Scientist: The target is a SUI1 domain-containing protein from flowering plants, possibly just one domain of it: MSELDNQLPTAFDPFAEANAEDSSAGTKEYVHIRIQQRNGRKSLTTVQGLKKEFSYNKILKDLKKEFCCNGTVVDDPELGQVIQLQGDQRKNVSTFLAQAGIVKKEHIKIHGF

The starting minibinder is: SENERIIRRLRRKIRALIAIIAQATRRLRQLLRAGAEGSPGGRREIMFLRLRIDLWSQELRATIRRLRRQEAQ

Where does it sit?

Colleague: The binder's first helix lies along a target loop that includes Pro14, Phe15, Glu21 and Asp22. Its second helix covers the target's Phe54, Ile59, Phe96 and Ile102, a hydrophobic patch bordered by Lys51, Lys58, Asp62 and Glu66. All structures and outcomes here are model predictions, and experiments might disagree.

Scientist: What does R44D+F48Y do to the binder?

Colleague: Arg44 forms a salt bridge with target Glu66 and a hydrogen bond with Gln99, while Phe48 rests on Phe96, Gln99 and Ala100. The design is expected to be a far weaker binder, with no reliable placement on the target. Aspartate may repel Glu66, but the tyrosine could also contribute.

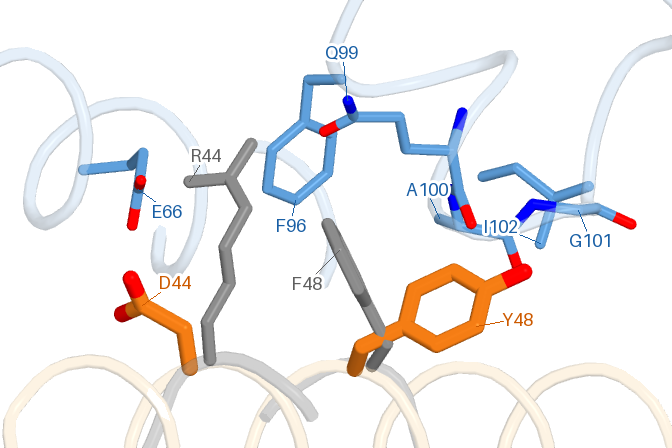
R44D+F48Y laid onto the earlier pose near target Glu66 and Phe96, with old side chains gray, new ones orange and target residues blue. The close-ups each come from a single predicted structure, whose polar contacts are dashed; the discussion ignores those that don't recur across predictions.

Scientist: And L55I+A62V?

Colleague: Leu55 nestles against the target's Phe54, Ile59 and Ile102, and Ala62 grazes Glu53. A much weaker binder is expected, and its position is uncertain. Both new residues branch close to the backbone, which might suit this helix poorly.

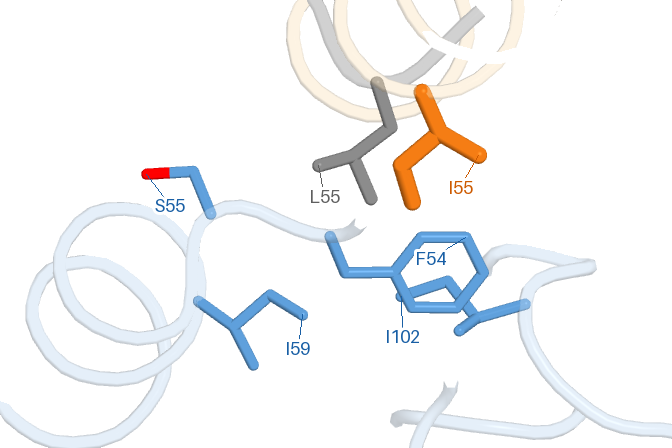
L55I beside target Phe54, Ile59 and Ile102.

Scientist: What about A16S, in the first helix?

Colleague: The binder's Ala16 touches target Phe15. With serine, it is expected to be a far stronger binder and becomes the incumbent. Ser16 meets target Pro14 and Glu17 instead. Binder Trp56 gains contact with Phe54 and Arg52 bonds to the Gln99 backbone, although Arg9 leaves Glu21 and Lys13 approaches the like-charged Lys51. A small polar residue may let the loop settle more favorably.

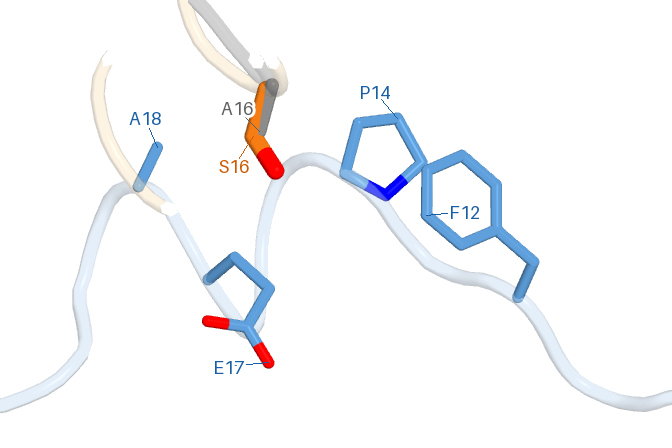
A16S near target Pro14 and Glu17, with the old binder laid onto the new pose.

Scientist: With Ser16 carried forward, how does R44Q fare?

Colleague: Arg44 still pairs with target Glu66. We expect a much weaker binder than the incumbent, and no convincing pose emerges. Glutamine can hydrogen-bond but is neutral, so the positive charge probably matters.

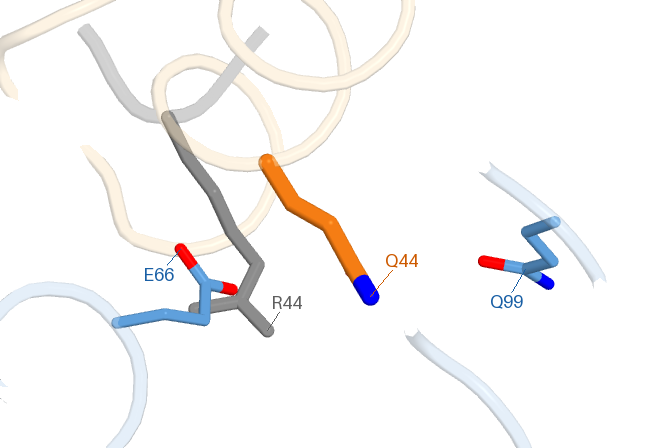
R44Q near target Glu66 and Gln99.

Scientist: What happens with R12W?

Colleague: In the incumbent, Arg12 makes a salt bridge with target Glu17. This design is expected to be a far weaker binder, without a settled position. Tryptophan presumably offers little to an acidic partner.

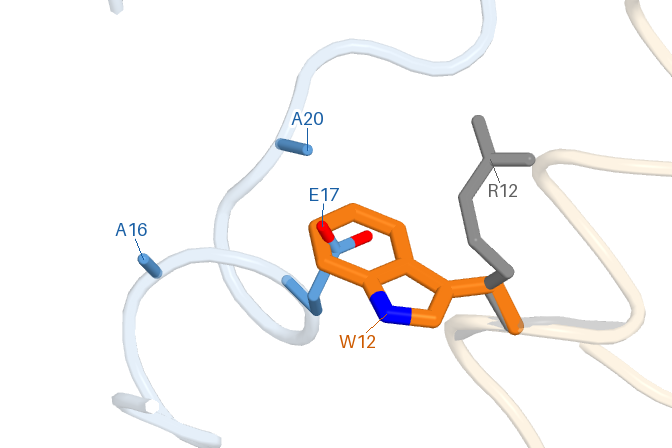
R12W laid onto the earlier pose near target Glu17.

Scientist: And R12N, replacing that same partner of Glu17?

Colleague: It too is expected to be a much weaker binder. Asn12 only brushes Glu17, and the pose shifts. Binder Leu51 gains contact with Lys58, but Trp56 loses target Phe54, Gly101 and Ile102. Since both a bulky and a small polar replacement suffer, arginine's charge and reach seem useful.

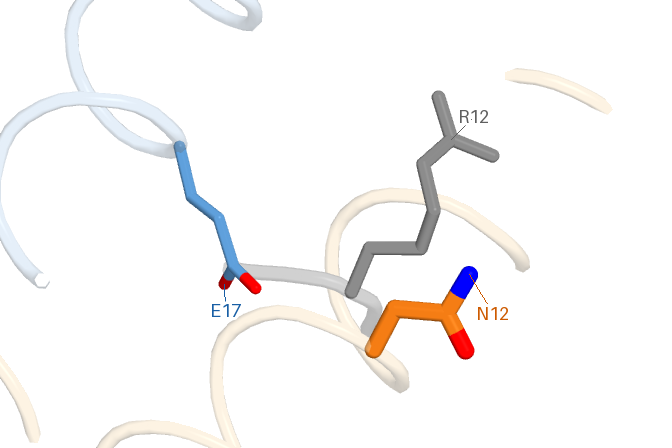
R12N beside target Glu17.

Scientist: How about A19Y+L51F?

Colleague: Ala19 lightly touches target Pro14, and Leu51 sits against Phe96. The expectation is a far weaker binder that cannot be placed with confidence. Either new ring might crowd the interface.

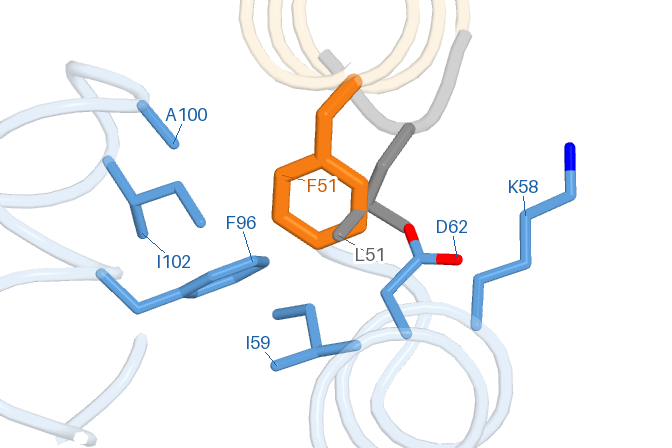
L51F among target Lys58, Ile59, Asp62 and Phe96.

Scientist: What does L10A do?

Colleague: Leu10 leans on target Asp22. Shortening it is expected to give a much weaker binder, with no dependable pose. That one contact hardly explains so large an effect.

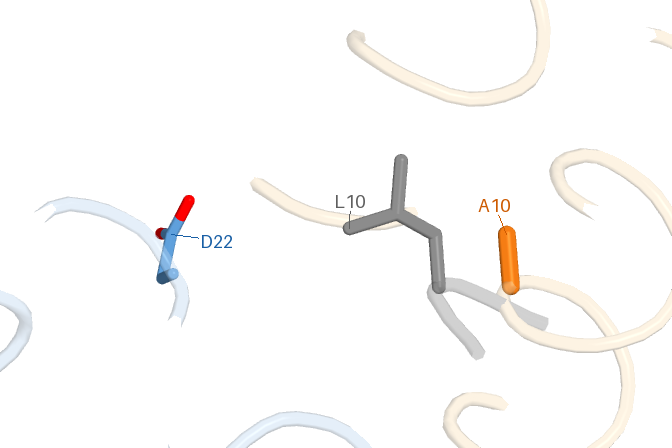
L10A near target Asp22.

Scientist: And L51I+Q58N?

Colleague: Leu51 contacts target Phe96, while Gln58 lies on Phe54 and hydrogen-bonds to the Ser55 backbone. Together they are expected to yield a far weaker binder, its placement unresolved. Asparagine may fall short of that backbone, or isoleucine may fit poorly.

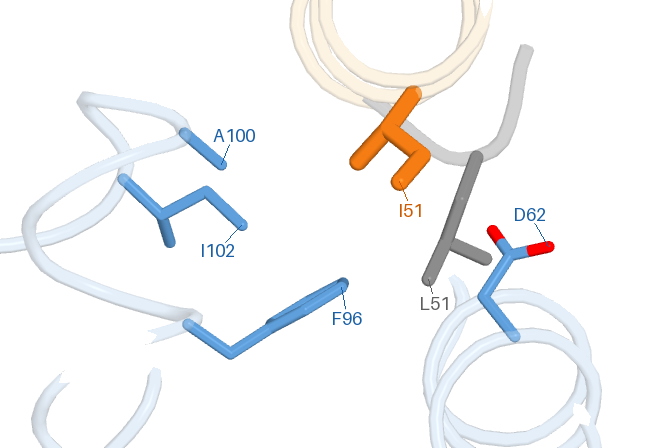
L51I near target Phe96, Ala100 and Ile102.

Scientist: What about L55N?

Colleague: Leu55 occupies the patch formed by target Phe54, Ile59 and Ile102. A far weaker binder is expected, lacking any clear pose. Burying a polar amide among those hydrophobic side chains is probably costly.

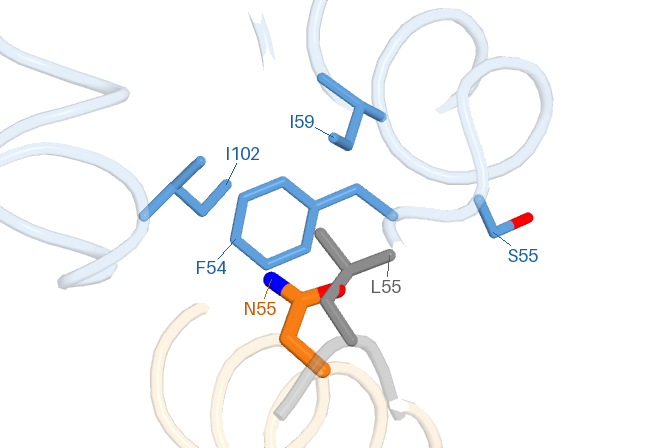
L55N facing target Phe54, Ile59 and Ile102.

Scientist: Next door, how does W56R fare?

Colleague: Trp56 touches the target's Phe15, Ala18, Lys51, Phe54 and Ile102, and hydrogen-bonds to the Gly101 backbone. The design is expected to be a far stronger binder, so it takes over as the incumbent. Arg56 keeps the backbone bond, gives up the packing and sits near the positive Lys51, while binder Ser16 gains a bond to the Ala18 backbone. These contacts don't readily explain the gain, though a flexible side chain might accommodate the target's loop better.

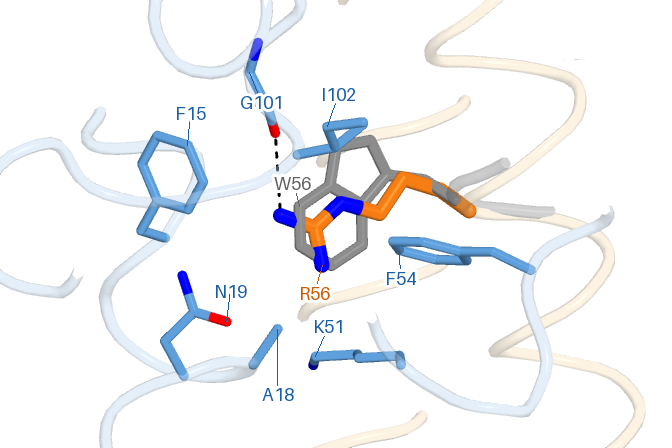
W56R among target Phe15, Lys51, Phe54 and Gly101.

Scientist: Building on Ser16 and Arg56, what does Q23N+L55F do?

Colleague: Gln23 rests on target Phe12, and Leu55 remains against Phe54, Ile59 and Ile102. We expect a much weaker binder with no trustworthy placement. Phenylalanine may be too bulky for the patch, but the shortened residue 23 could equally be responsible.

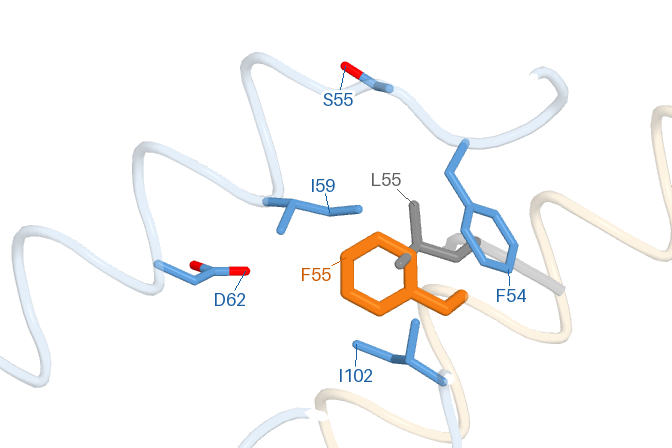
L55F beside target Phe54, Ile59 and Ile102.

Scientist: And R56Q?

Colleague: Arg56 bonds to the target's Gly101 backbone, close to Lys51. Glutamine is expected to make a far weaker binder. It holds no lasting target contact. Binder Arg52 picks up Ile102 but loses its backbone bonds to Gln99 and Ala100, and Leu17 leaves Ala18. Reaching Gly101, as both arginine and tryptophan do, seems to matter more than relieving repulsion from Lys51.

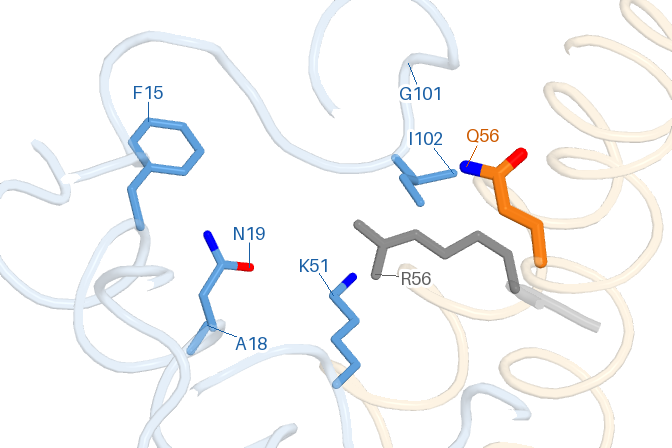
R56Q near target Lys51 and Gly101.

Scientist: What happens with A19V+R44Y?

Colleague: Ala19 now skims target Phe12, and Arg44 engages Glu66 and Gln99. Here a much weaker binder is expected, with its pose in doubt. Losing the salt bridge would fit the other replacements of Arg44, although valine's share is unknown.

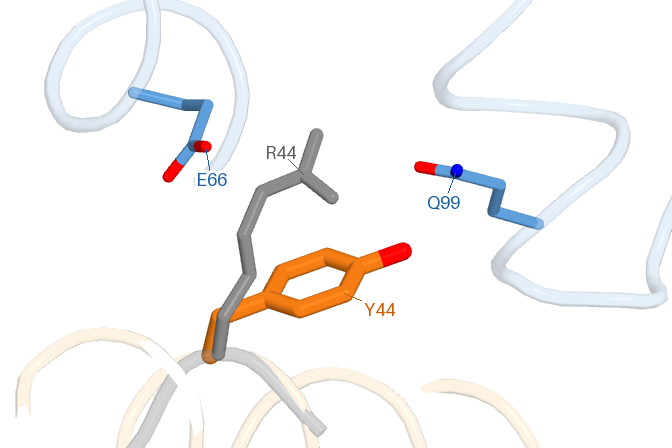
R44Y laid onto the earlier pose near target Glu66 and Gln99.

Scientist: How does F48H compare?

Colleague: Phe48 covers target Phe96, Gln99 and Ala100. The design is expected to be a weaker binder. His48 keeps Phe96 and Ala100 but loses Gln99. Binder Leu51 gains Asp62, and Arg56 bonds to the Ile102 backbone. The smaller, more polar ring probably covers this surface less well.

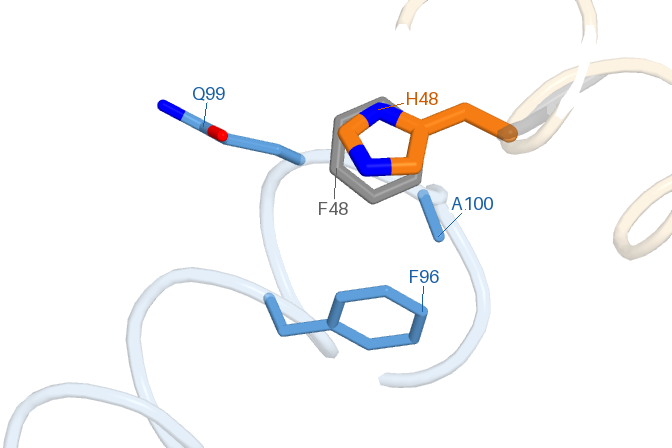
F48H against target Phe96, Gln99 and Ala100.

Scientist: And M47F+E59L?

Colleague: Met47 lies on target Asp62 and Phe96, while Glu59 touches Lys51 and forms a salt bridge with it. This pair is expected to produce a far weaker binder, with no well-defined position. A rigid ring at 47 or the lost charge at 59 could each account for it.

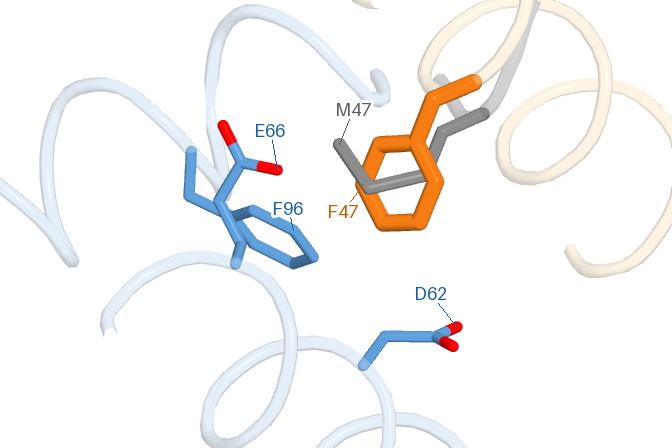
M47F near target Asp62, Glu66 and Phe96.

Scientist: What about K13I+D54V?

Colleague: Lys13 touches target Ala18 and pairs with Asp22, but lies near the like-charged Lys51. Asp54 touches Lys58 and forms a salt bridge with it. The design is expected to be a stronger binder and becomes the incumbent. Ile13 just grazes Glu17 and Ala18, Val54 keeps contact with Lys58, and binder Glu59 comes near the negative Glu53. Easing repulsion from Lys51, or placing valine against the hydrocarbon part of Lys58, may outweigh the lost salt bridges. Neither mutation can be credited separately.

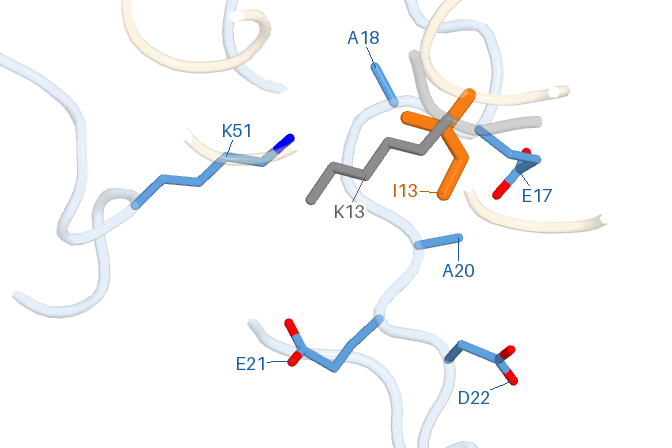
K13I near target Glu17, Ala18, Asp22 and Lys51.

Scientist: Which design comes out best overall?

Colleague: That one, carrying K13I+A16S+D54V+W56R. It is expected to be a far stronger binder than the starting design, and its interface is predicted with confidence: SENERIIRRLRRIIRSLIAIIAQATRRLRQLLRAGAEGSPGGRREIMFLRLRIVLRSQELRATIRRLRRQEAQ

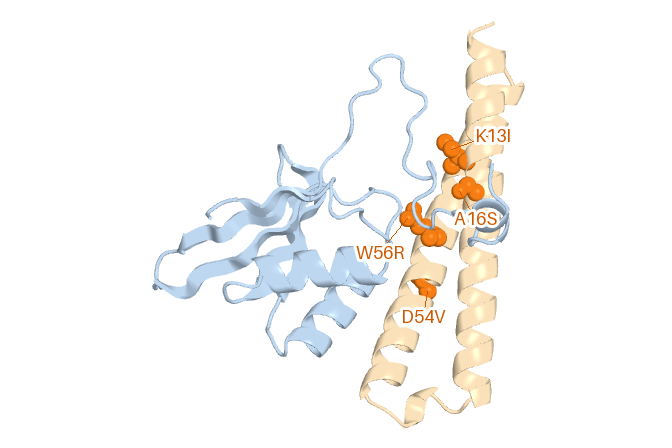
The final complex, with the target pale blue, the binder pale orange and side chains that differ from the start as orange spheres.

Scientist: So what does this target want from a binder?

Colleague: The predictions favor a hydrophobic face on the second helix, with Leu55 against target Phe54, Ile59 and Ile102, and Met47, Phe48 and Leu51 around Phe96. More polar replacements at 48 and 55 fare worse. Reshaping 47, 51 or 55 also looks risky, though that evidence comes only from paired mutations.

Around this face, they favor long side chains with specific polar partners: Arg44 for target Glu66, Arg56 for the Gly101 and Pro14 backbones, and Arg52 for the Gln99 and Ala100 backbones. The best design also keeps Gln58 bonded to target Ser55 and Glu59 paired with Lys51.

On the first helix, they favor serine over alanine at 16 and keeping Leu10 and Arg12, although none of these shows a steady target contact in the final model. Some salt bridges appear dispensable, since Ile13 and Val54 together do better without theirs. The clearest things to avoid are removing the arginine at 12 or 44, trimming Leu10, or putting a neutral amide at 55 or 56.